Editing an antibody against a Bacillales post-transcriptional regulator

The target is a post-transcriptional regulator from Bacillales, possibly just one domain of it: MPEHELMQCIEELCNSKAREFRMYGYENVTGEQVWACVSENYRRGWPRLNRLVNDIISLKANRFMNWLMLSVYKDDDDKNEKK

The starting antibody Fv, numbered sequentially along each chain, is: VH: QVQLVQSGGGVVQPRRSLRLSCAASGFTFSKHYMHWVRQAPGKGLEWVAVIRYDGGNEYYADSVKGRFTVSRDNSKNTLYLQMNSLRAEDTSVYYCARARYRVVLDSPLIYYFGTWGQGTLVTVSS VL: QPVLTQPPSASGSPGQRVTISCSGSSSNIGRSNINWYQQLPGTAPKLLIYSNNKRPSGVPDRFSGSKSGTSASLAISGLQSEDEAVYYCAATNIFINYITVFGGGTKLTVL

This is the structural model for those sequences.
């Protein structure tokens, strides 16, 4: 699959999942956040398309919210960088 | 105190190879995506490559795919660019850049190049 | 391929306000945060604006950014001679390994 077609497919799926989460009441969820959550564990390139699709579609809201809260917390730039 | 110090440039003949280094200090290197960006003389910035904080999922501009390899050694806090099969059009100042990556509630991901190396000139001439 | 288009040059007199545009498509600017970088002559680029309109520490508040639709804008008020530089907009596509696209750059001349 050409890269731009793959990119468009992933973006559309992630935006659709984000809309699903917003329908459940998780306001302001974005497709970018969904993709960051799903793709975090892909270490050696992308898996086959069917696994990508399944990973996005099967993402549960509680797993996503846990990832989001942990990701916000783990930023270690909490101190000033020598002002 | 956050700093990227580059080395490894020079003049090289076409079809030869060169390896650039970018030494990091003042931050936790292994938590950051790293990028290479180049600038041909008198031209604009051209993105070259990215590598994820754990050394995986490298990705390249079409102009360098198959010829350049980005890598990192997190135990030495150093980013590398291996440039093979060099061409005249690869002549550029090469910058390494640290990406700041943040997940923020209720907003898009924050991602920018907050720290740049000083630049290293690579000249490919016959 | 996504392209970010900037005017090649801009100018203003000291004390004036100048704006620099960055035009793209719904697939890049419309879906991405836009960053701006300043490159003074002979130096590495420096982050000027991130996330469309945010300033990092140390950047004066006379620099501001905005984004609307498929267009982004950098504004510089109170123009000073040291603002003479090349300004680049940039977008990162997080869906493909954080690839980044730069605009062609705008050379700002202070008259």

Every structure and effect on binding here is a computer prediction, not a measurement.

Problem: Say whether light Phe95 to Asp is predicted to hurt or help binding.

Solution: It hurts badly, so the starting design stays. Phe95, in the third light-chain loop, packs against target Glu11, Cys14, Gly31, Glu32 and Trp35. The mutant cannot be placed on the target with confidence. Asp probably fills too little of this site, and it brings a negative charge toward two glutamates.

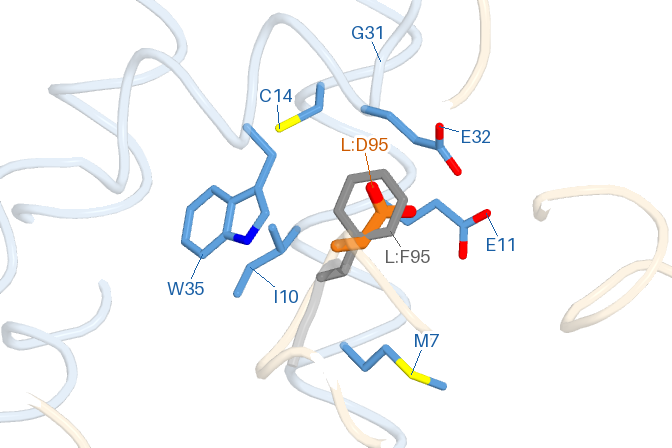
Light Phe95 to Asp, laid onto the earlier pose near target Glu11, Cys14, Glu32 and Trp35, with the old side chain gray, the new one orange and the target's residues blue. In every panel, a dashed line is a polar contact in that particular model; a bond that most other predictions lack is treated as absent in the text.

Problem: If the binder carried light Tyr98 to Leu, would its predicted binding get stronger?

Solution: No, it would stay about the same, and the edit is dropped. Tyr98 only grazes target Ala36, and Leu finds no lasting contact, so there seems little to lose here.

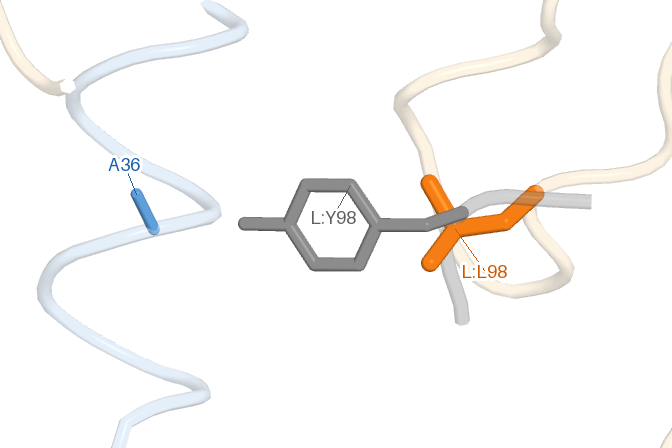
Light Tyr98 to Leu beside target Ala36.

Problem: What's the computed verdict on light Phe95 to Arg?

Solution: Unfavorable, with much weaker binding, and Phe stays. Again no reliable pose emerges. A positive charge might seem to suit target Glu11 and Glu32, but both charges have now fared poorly. The site likely needs a broad nonpolar surface against target Cys14, Gly31 and Trp35.

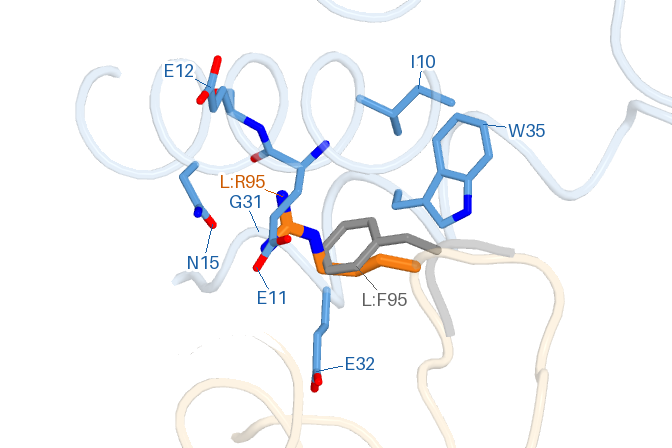
Light Phe95 to Arg, laid onto the earlier pose near target Glu11, Glu32 and Trp35.

Problem: Might the mutant with heavy Tyr101 to Arg and heavy Pro108 to Gly be expected to bind more poorly?

Solution: No, it should bind better, and it becomes the best design so far. Both positions lie in the third heavy-chain loop. Tyr101 brushes target Ala36 and Trp67, while Arg brushes Ala36 and Asp75. Pro108 hardly reaches target Glu32, while Gly makes a backbone hydrogen bond to target Gln33.

Target Asp75 also gains a hydrogen bond from the heavy Val103 backbone and loses its salt bridges to heavy Arg100 and Arg102. Glycine may let the loop settle differently, and Arg may suit the acidic surroundings, but neither edit can be credited alone.

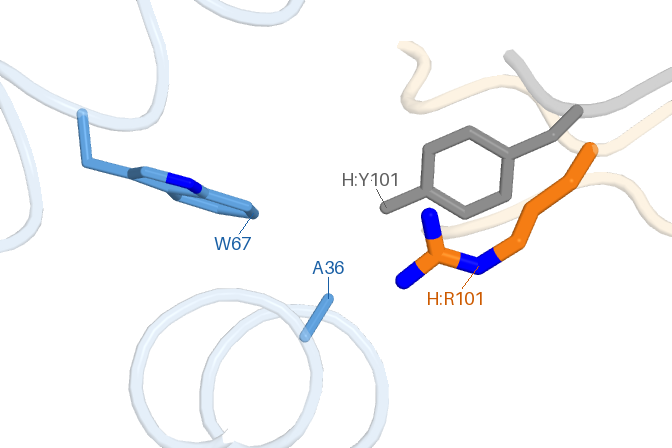
Heavy Tyr101 to Arg near target Ala36 and Trp67.

Problem: How's predicted binding affected by heavy Arg100 to Lys?

Solution: It isn't, really, and Arg stays. Arg100 packs on target Asp78 and forms a salt bridge with Glu81, whereas Lys only skims target Asp75 and Asp77. That particular salt bridge appears dispensable.

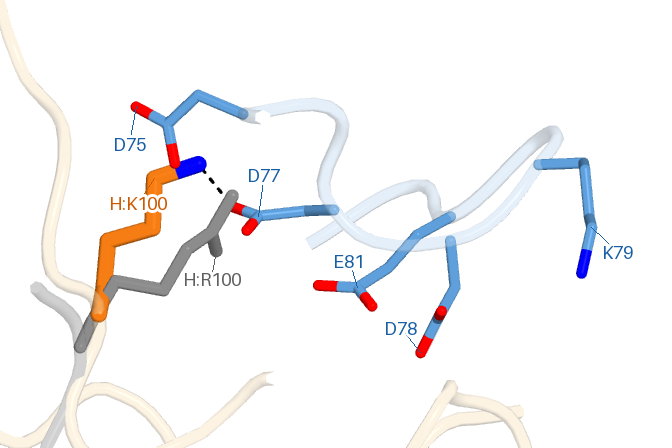
Heavy Arg100 to Lys near target Asp75, Asp77, Asp78 and Glu81.

Problem: Say whether heavy Arg100 to His with heavy Val103 to Arg hurts or helps in the prediction.

Solution: Neither, so the pair is left behind. His100 trades Arg's contacts for packing and a hydrogen bond with target Asp77. Arg103 keeps Val's packing on target Trp67 and Ser71 and adds Leu68, but loses the backbone bond to Asp75. The nonpolar stem of Arg can plausibly stand in for Val.

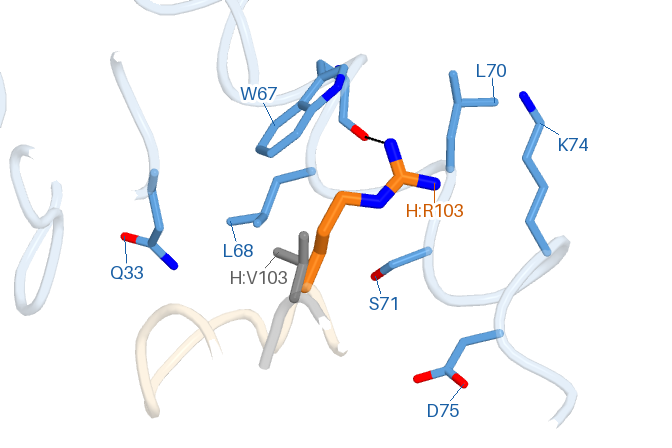
Heavy Val103 to Arg against target Trp67, Leu68 and Ser71.

Problem: With light Asn97 to Gly, would the modelled binding get stronger?

Solution: No, it would be much the same, and Asn stays. Asn97 packs on target Met7, and Gly has no side chain to do so. Neighboring light Ile96 loses its packing on target Ile10 and Trp35, while heavy Arg52 and light Ile94 gain hydrogen bonds that may compensate.

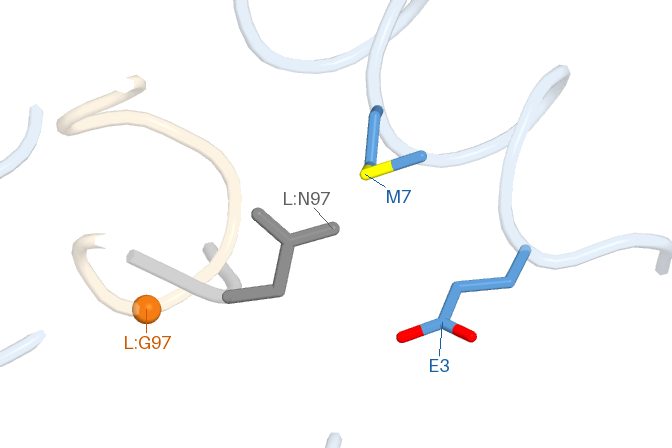
Light Asn97 to Gly near target Glu3 and Met7.

Problem: What's the predicted verdict on heavy Asp54 to Ala with heavy Gly108 to His?

Solution: Indifferent, with no real change, so neither is kept. Ala54, in the second heavy-chain loop, gives up a salt bridge with target Arg43. His108 exchanges the backbone bond to target Gln33 for packing and a hydrogen bond with Glu32. The changes may cancel, or each may matter little.

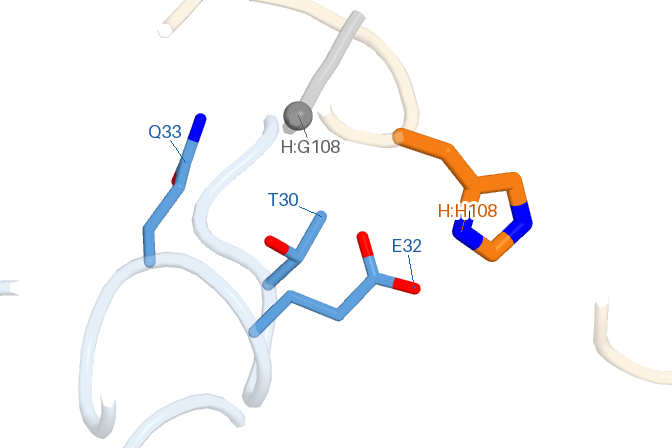
Heavy Gly108 to His near target Glu32 and Gln33.

Problem: Might heavy Arg52 to Tyr with light Phe95 to Trp be expected to weaken binding?

Solution: Yes, poorer binding is expected, and both are dropped. Arg52 hydrogen-bonds to the backbone of target Tyr42, while Tyr merely brushes target Arg43. Trp95 keeps all of Phe's contacts and adds target Met7, but light Ile96 comes away from target Ile10 and Trp35. Either the lost bond or crowding by the larger ring could be responsible.

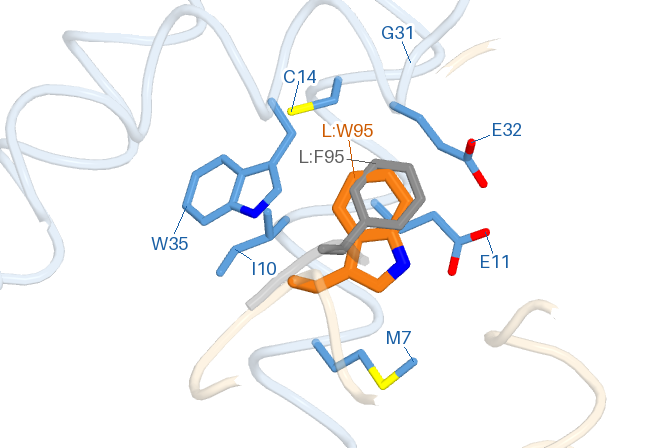
Light Phe95 to Trp among target Met7, Glu11, Cys14, Glu32 and Trp35.

Problem: How's modelled binding affected by heavy Arg52 to Trp with heavy Leu105 to Pro?

Solution: Negatively, so the best design so far stands. Trp52 loses the bond to target Tyr42 and only grazes Ser39. Pro105 keeps Leu's packing on target Leu68 and adds Val72, but the heavy Val103 backbone lets go of target Asp75. Both mutants with a ring at heavy 52 rank lower, suggesting that Arg's long, hydrogen-bonding reach matters, though each carries a second edit.

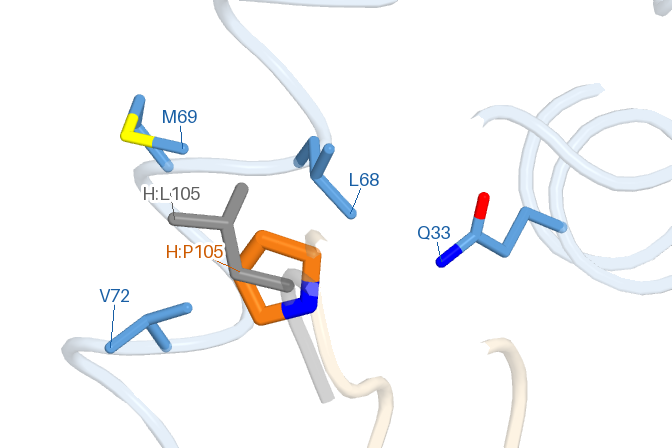
Heavy Leu105 to Pro beside target Leu68 and Val72.

Problem: Say whether heavy Tyr59 to Leu with light Ile96 to Val is computed to hurt or help binding.

Solution: Neither, and the pair is not kept. Leu59 cannot make Tyr's hydrogen bond to target Trp46. Ile96 packs on target Met7, Ile10, Trp35 and Trp46, while the shorter Val holds only Met7. Val is still nonpolar, which may be enough, and new contacts from heavy Phe27, Arg52 and Asn57 may offset the losses.

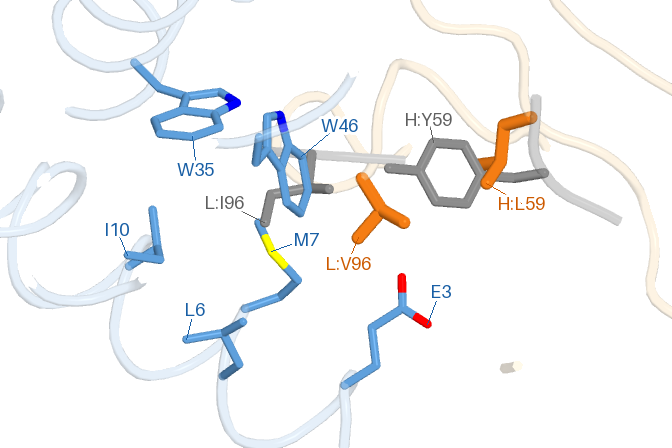
Light Ile96 to Val and heavy Tyr59 to Leu near target Met7, Ile10, Trp35 and Trp46.

Problem: If the binder carried light Asn97 to Thr, would its predicted binding get stronger?

Solution: Yes, much stronger, and this mutant becomes the best design so far. Thr packs on target Met7 just as Asn does. Heavy Tyr59 now packs on Met7 too, and light Phe95 reaches target Asn15, while the heavy Asp54 salt bridge and two hydrogen bonds disappear. These contacts don't explain so large a gain. Thr's branched, partly nonpolar side chain may steady the loop against Met7 in a way that Asn and Gly do not.

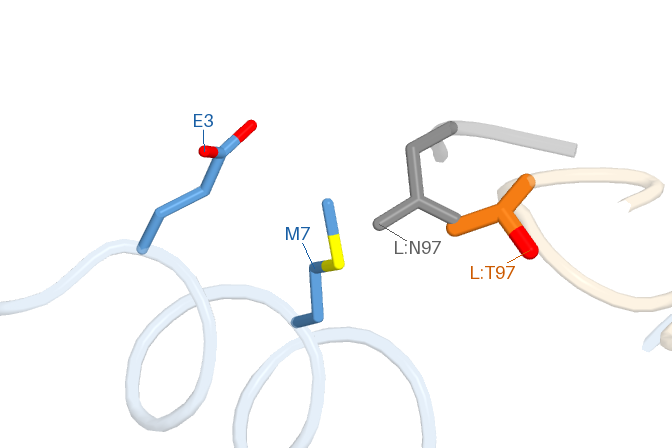
Light Asn97 to Thr near target Glu3 and Met7.

Problem: What's the modelled verdict on heavy Lys31 to Arg?

Solution: Indifferent, so Lys stays. Lys31, in the first heavy-chain loop, forms a salt bridge with target Asp77, while Arg settles on no partner. This bridge, too, seems to contribute little.

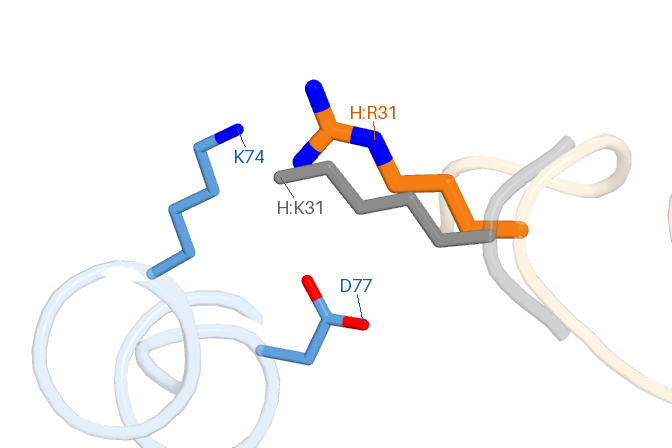
Heavy Lys31 to Arg near target Lys74 and Asp77.

Problem: Might the mutant with heavy Asn57 to Trp and heavy Leu109 to Asn be expected to bind more poorly?

Solution: Yes, it should bind less well, and it is set aside. Asn57 has no steady partner, whereas Trp packs on target Tyr42, Gly45 and Trp46. Leu109 packs on target Glu32, whereas Asn only skims Glu32, Gln33 and Ala36. Heavy Gly108 also loses its bond to target Gln33. A loosened third loop may outweigh the new packing, or the bulky Trp may itself be the trouble.

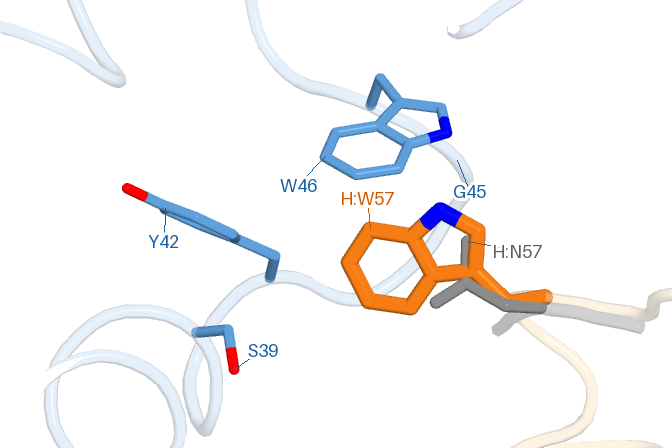
Heavy Asn57 to Trp against target Tyr42, Gly45 and Trp46.

Problem: How's predicted binding affected by light Ile96 to Asn?

Solution: Very negatively, so Ile stays. Ile96 packs on target Met7, Ile10, Glu11, Trp35 and Trp46. Asn loses Ile10 and Glu11, and heavy Tyr59 slips off target Met7. Since the earlier mutant with Val held up despite touching less, the likely cost is placing a polar amide in a greasy patch.

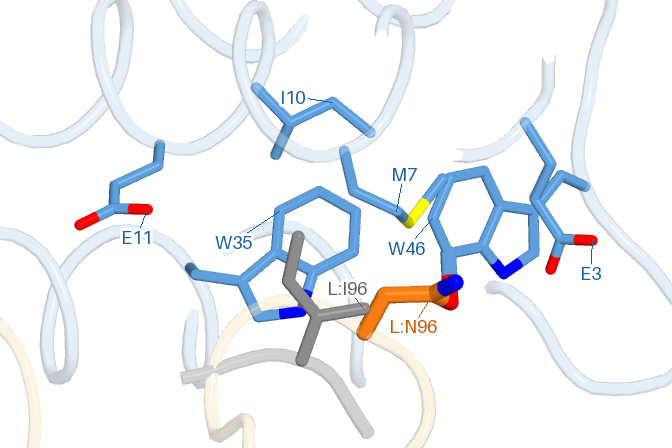
Light Ile96 to Asn among target Met7, Ile10, Glu11, Trp35 and Trp46.

The best design overall carries heavy Tyr101 to Arg, heavy Pro108 to Gly and light Asn97 to Thr. It is predicted to bind far better than the start, with moderate confidence in its interface. Its sequence is: VH: QVQLVQSGGGVVQPRRSLRLSCAASGFTFSKHYMHWVRQAPGKGLEWVAVIRYDGGNEYYADSVKGRFTVSRDNSKNTLYLQMNSLRAEDTSVYYCARARRRVVLDSGLIYYFGTWGQGTLVTVSS VL: QPVLTQPPSASGSPGQRVTISCSGSSSNIGRSNINWYQQLPGTAPKLLIYSNNKRPSGVPDRFSGSKSGTSASLAISGLQSEDEAVYYCAATNIFITYITVFGGGTKLTVL

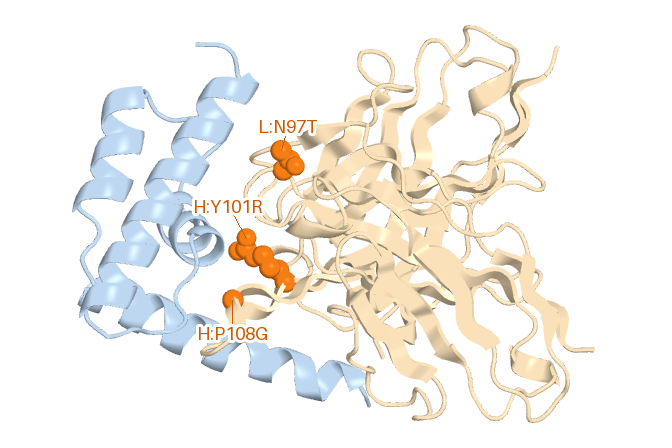
The final complex, with the target pale blue, the binder pale orange and the side chains that differ from the start as orange spheres.

The predictions favor, above all, a close nonpolar fit from the third light-chain loop. That means Phe at light 95 against target Cys14, Gly31 and Trp35, an aliphatic side chain such as Ile at light 96 against target Met7, Ile10 and the tryptophans at 35 and 46, and Thr at light 97 beside Met7. Avoid a charge at light 95 or a polar amide at light 96.

On the heavy chain, the predictions favor Arg101 and Gly108 as a pair, with Val103 and Leu105 covering the target helix from Trp67 to Val72. More tentatively, they favor Arg over an aromatic ring at heavy 52, where it bonds to the target backbone from Ser39 to Tyr42, and keeping heavy Asn57 with Leu109. Individual salt bridges to the target's acidic tail come and go with little predicted effect, and extra contacts from a bulkier side chain are no promise of a better design.